The target is a DUF2513 domain-containing protein from Pseudomonadota.

Target sequence: MKRDLDLVRDLLLALEERHSGHIYPAKLKVAGRSGYEVSYHLAILEDAGFVRRPEVTITPGSVVSGRAIQQAGSSIRMTWQGHEFLDTVRDPEIWRKTKAGASKVGSVGVDLLWGLAKEYVRAEIKERLGISLE

Starting nanobody, numbered sequentially along the chain: QVQLQESGGGLVQAGGSLRLSCAASGNISGIRMMGWYRQAPGKERELVAGIIRGFGPAYADSVKGRFTISRDNAKNTVYLQMNSLKPEDTAVYYCAVAKRLLRPDPDPFDYWGQGTQVTVSS

Structure prediction before any mutation:
């Protein structure tokens, strides 16, 4: 399954809209996307460090079932890095330019995407606000 | 809702220094950018310095090398150290904050202070 950059960004947007800090992947829907596409891209987001599963801690003396452990380990939340990346690429014009730039170099790695997005933001800050980053 | 309180303005001779402060209070989570605008009589407001989360400080060419913006996260306060002041720096200085990195409209900041007067005499 090929990596779809729009689904990467759309999943982060969907996670941000959730009232709860955690969600089971099966409840995370994106219009026009299959559950297989969503699951594949959530794994990519986890590999990038933008989402993570909570650790399951077993307290001595407590009774915890295997189903409870599996359910806790299967939920996801956005990390701090996920929020910072989303904020960089949230603007639709920045996102369009970032995807175009990534296509020209033939790479879709998250570090490249984030770096390109930051450079387009730097240019927009200069152009729109009249101040130059050091 | 974010409230901004500026201080540190005043009268200073050319070549002198001033340090402006802007204390932020209220719902301050999620601030992405804090900046200083100035408006001289009869002129449009201009952004002279900003501190941008993830990117650091930025300056207008007119103040680069003379002004330094910094932030004290513990006090939720941004500072503008203004050195080598010139009569052309005379203006009302406004603190501003934004909760989004960029906006599509020409309104880049969500909240504004009331301003503090800086007067540089020759």

All structures and binding outcomes here were computed, not measured.

The first design combined R32K, F55P, Y59Q and R100Y, and predicted binding was greatly reduced. No reliable pose emerged. In the parent, CDR2 residue F55 lay against target K118, V121, R122 and L133, a surface that proline probably could not cover, although any of the replacements may have contributed.

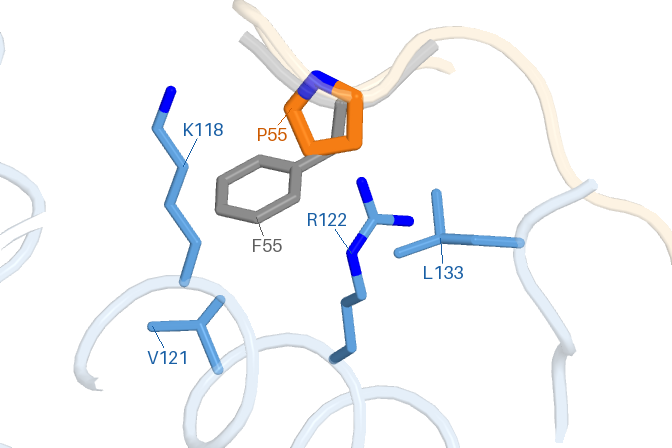
F55P on the parent's pose, with the old side chain gray, the new one orange, and target K118, V121, R122 and L133 blue. These views use one predicted model apiece and draw its polar contacts as dashes; a bond that most other predictions lack is treated as absent in the text.

With M33W, R53L, F55D and R103E, predicted binding again fell sharply, and the complex could not be modelled with confidence. Leucine could not reproduce the salt bridge from binder R53 to target E84, while aspartate at 55 would bring a charge toward the target's nonpolar V121 and L133.

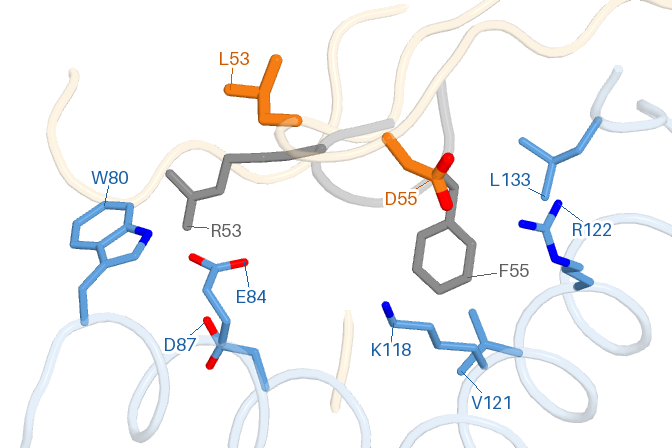
F55D and R53L on the parent's pose, near target W80, E84, V121 and L133.

I52L, A58W, L101I and P104D left predicted binding essentially unchanged, so the parent was kept. Binder L52 still touched target I125, and I101 reached I125 as well as V121. Binder W58 retained the contacts with target I131 and L133 but not S132. The pose shifted, and added packing may have offset the lost salt bridges to target E84 and D87.

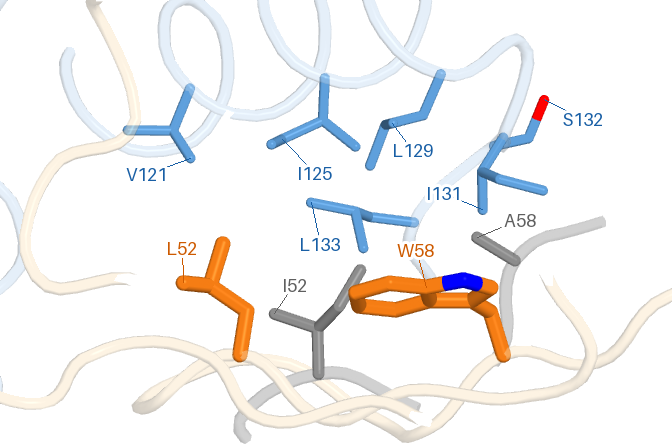
A58W and I52L beside target I125, I131, S132 and L133.

The design carrying F55W, L102M, D107L and P108F was expected to reduce affinity substantially. Its pose was uncertain. Three replacements altered nonpolar contacts: F55 at its patch, CDR3 residue L102 against target I94, V121 and E124, and P108 against target L129. Hydrophobic character alone was evidently insufficient, perhaps because shape also mattered.

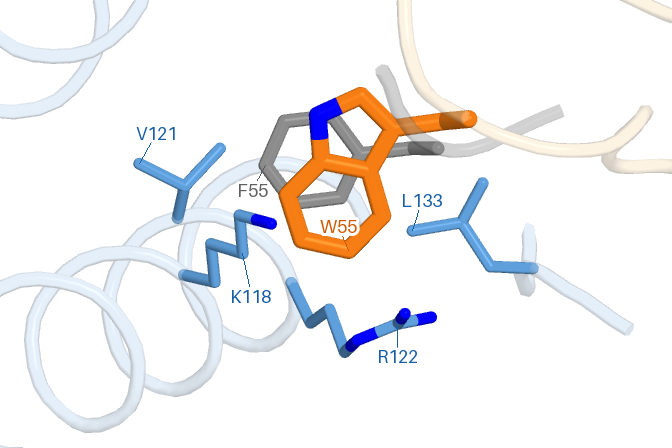
F55W on the parent's pose, among target K118, V121, R122 and L133.

R32S, G50S, R53M and A58S reduced predicted binding. Replacing the two arginines removed salt bridges to target D87 and E84, and binder S58 only grazed target I131 and L133, where alanine had packed. As the pose moved, binder R100 paired with target D91, but the backbone hydrogen bonds from binder P57 and Y59 to target E134 and S132 disappeared.

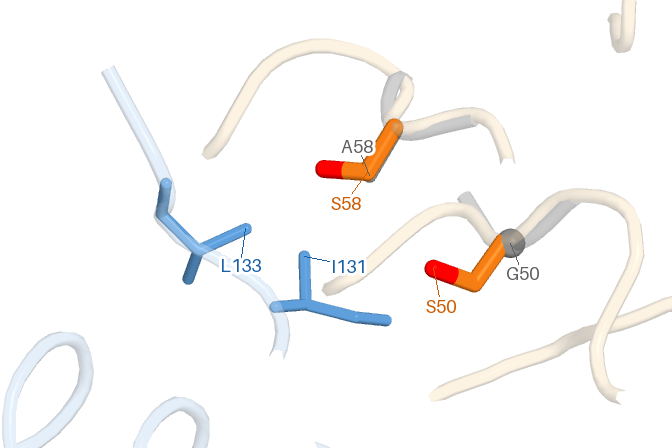
A58S and G50S near target I131 and L133, with the parent laid onto the new pose.

For P57H, L102N, D105E and P106Y, predicted binding was much reduced, with no dependable placement of the binder. One plausible cause was the polar asparagine at 102, poorly suited to target I94 and V121. Two other replacements affected residues that had formed hydrogen bonds through their backbones, P57 to target E134 and D105 to target R128.

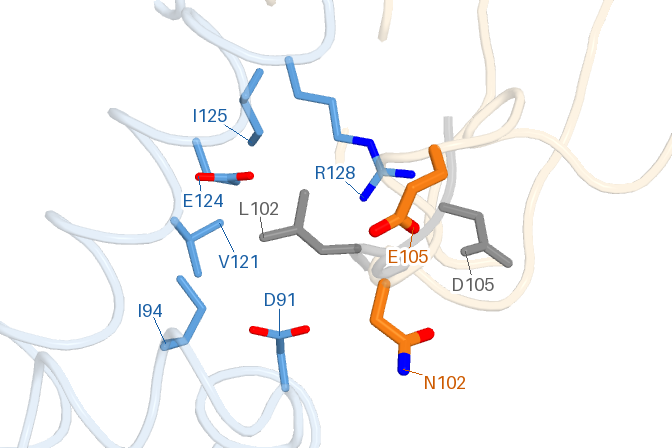
L102N and D105E on the parent's pose, near target I94, V121, E124 and R128.

G50S, I52Y, A58H and D105H were together expected to reduce affinity. Binder Y52 reached target V121 and L133 in addition to I125, but H58 packed only against I131, and H105 lacked the hydrogen bond to target R128. The shifted pose also broke the polar links to target D87 and E134, which may have outweighed the tyrosine's broader contact.

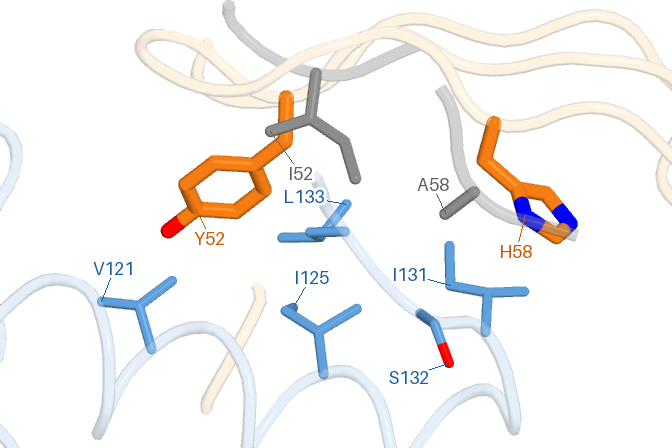
I52Y and A58H beside target V121, I125, I131 and L133.

With I52F, Y59R, A98S and P104R, predicted binding was improved, and this design became the parent. Binder F52 spanned target I125, L129 and I131, whereas isoleucine had met only I125. Binder R59 kept the backbone bond to target S132 and formed a salt bridge with E134. In CDR3, where P104 had scarcely reached the target, arginine paired with target D91 and E124 despite the nearby positive R128. Binder S98 made no steady contact. Both the wider nonpolar coverage and the complementary charges probably helped.

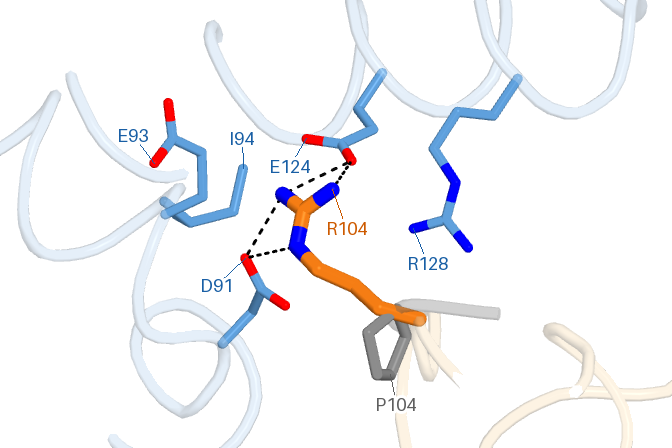
P104R among target D91, E93, E124 and R128.

R32K, K99R, L101F and R103S were expected to enhance affinity and were carried forward. In CDR1, K32 preserved the salt bridge to target D87, while binder S103 kept the bond to target R128, which used the binder's backbone. Binder F101 packed against target D87 and V121, which leucine had only brushed in the parent, and R99 stayed out of steady contact. Binder R53 also paired with D87, but L102 lost some packing, so the source of the gain was unclear.

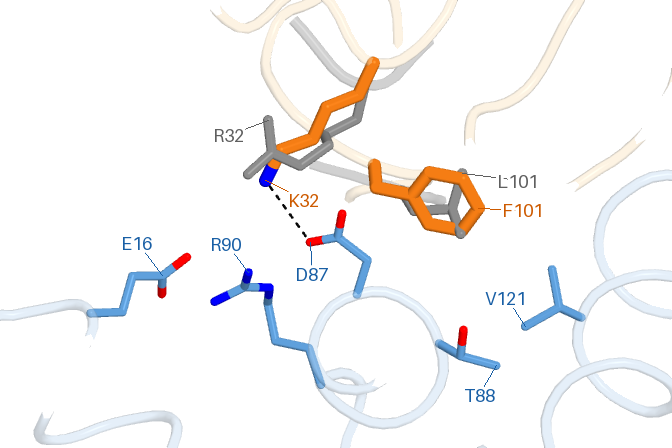
R32K and L101F near target D87, T88, R90 and V121.

Predicted binding dropped steeply with G50R, F52V, F55L and S103A, and no convincing pose remained. Both CDR2 phenylalanines gave way to smaller side chains, which would likely cover less of the target surface from V121 to L133. Arginine at 50 also placed bulk and charge near target I131, where glycine had needed almost no room.

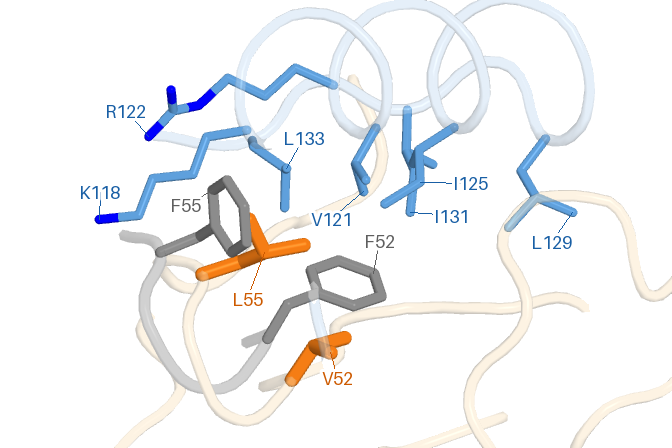
F55L and F52V with target V121, I125, L129, I131 and L133.

G54D, F55Y, P57L and S103I greatly reduced predicted binding. Yet binder D54 formed a salt bridge with target K118, L57 retained the backbone bond to target E134, and I103 traded its bond to target R128 for packing on E124 and I125. Binder Y55 hydrogen-bonded to target T88 but no longer touched L133. These contacts did not readily explain so large a loss.

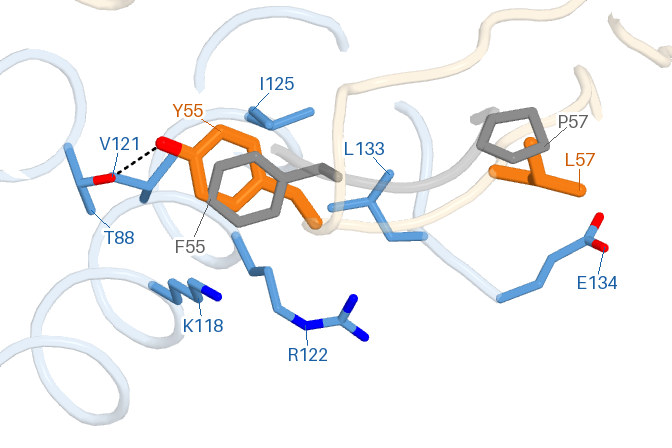
F55Y and P57L with target T88, K118, V121, L133 and E134.

A large reduction in predicted binding also followed G54Y, F55N, A58L and F101G, leaving the pose unresolved. Removing the rings at 55 and 101 stripped away two contacts with target V121, while the larger residues at 54 and 58 may have crowded the interface.

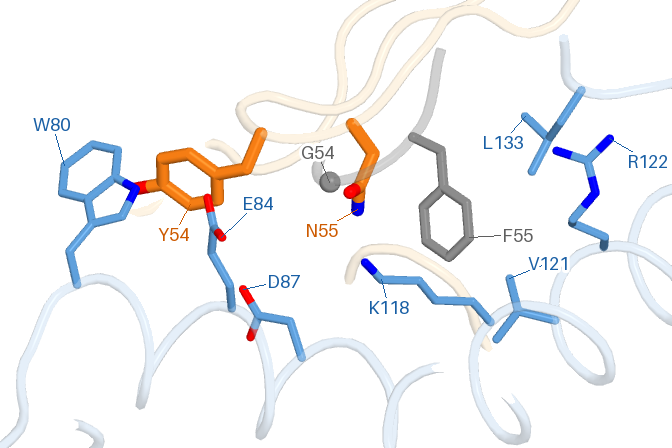
F55N and G54Y on the parent's pose, near target E84, K118, V121 and L133.

The combination of I28T, R59Y, S103Y and P108A was expected to reduce affinity. Binder T28 lay away from the interface, Y59 kept the backbone bond to target S132, and Y103 added a hydrogen bond to target R90. However, A108 gave up light contact with target R128 and L129, and binder R104 lost its salt bridge to target E124. These changes in CDR3 may have accounted for the decline.

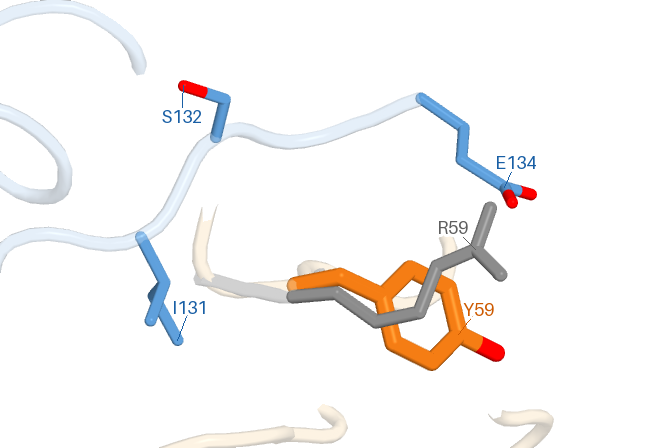
R59Y beside target I131, S132 and E134.

With G50N, A58V, R59H and R104E, predicted binding was severely reduced and no trustworthy pose was found. Glutamate at 104 would face target D91 and E124, turning attraction into likely repulsion. The larger side chains at 50 and 58, both near target I131, could also have interfered.

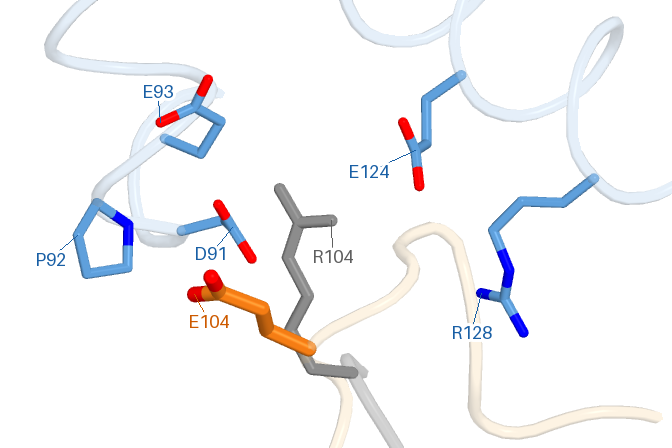
R104E on the parent's pose, near target D91, E93, E124 and R128.

R53Y, F101I, P106D and F109Y improved predicted binding and were retained. Binder Y53 hydrogen-bonded to target E84, replacing the arginine's contacts with W80 and D87. Binder I101 still packed against target D87 but left V121, and neither D106 nor Y109 steadily touched the target. Elsewhere, binder P57 and R59 packed against target E134, and framework D61 bonded to target S132. The gain may therefore have come partly from better seating on the target's terminal loop.

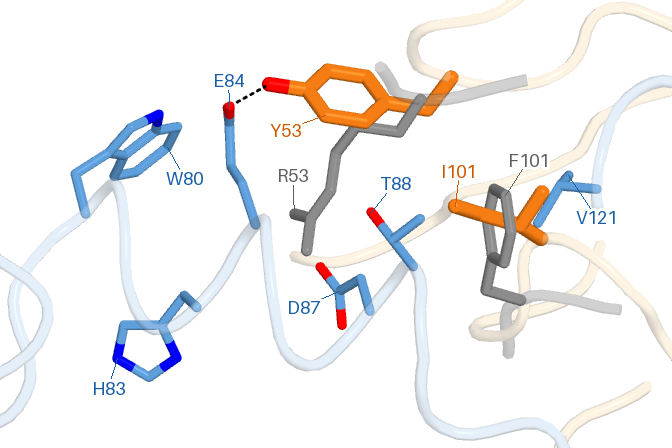
R53Y and F101I near target W80, E84, D87 and V121.

This design was the best overall, with a confidently modelled interface and predicted binding far better than at the start.

Final sequence: QVQLQESGGGLVQAGGSLRLSCAASGNISGIKMMGWYRQAPGKERELVAGIFYGFGPARADSVKGRFTISRDNAKNTVYLQMNSLKPEDTAVYYCAVSRRILSRDDDPYDYWGQGTQVTVSS

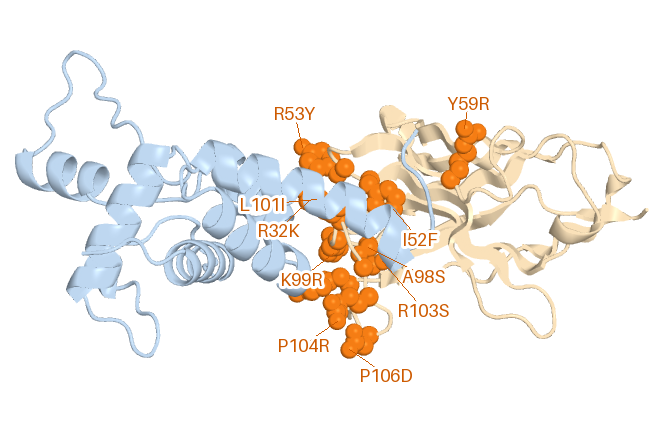
The final complex, with the target pale blue, the binder pale orange, and side chains that differ from the start as orange spheres.

The predictions favored nonpolar coverage of target V121, I125, L129, I131 and L133, supplied by binder L47, F52, F55, A58 and L102. Phenylalanine appeared especially suitable at 55, since every design that replaced it fared far worse, even with tyrosine or tryptophan. Along the target's terminal loop, the backbones of binder residues 57 and 59 bonded to E134 and S132.

Around this core, the predictions favored positive side chains at binder positions 32, 59 and 104, facing target D87, E134 and D91. A hydrogen-bond donor at 53 suited target E84, and framework D61 paired with target K126. They argued against enlarging binder G50, making 58 or 102 polar, or placing a negative charge at 104. Because replacements were always made in groups, each of these preferences remained an inference.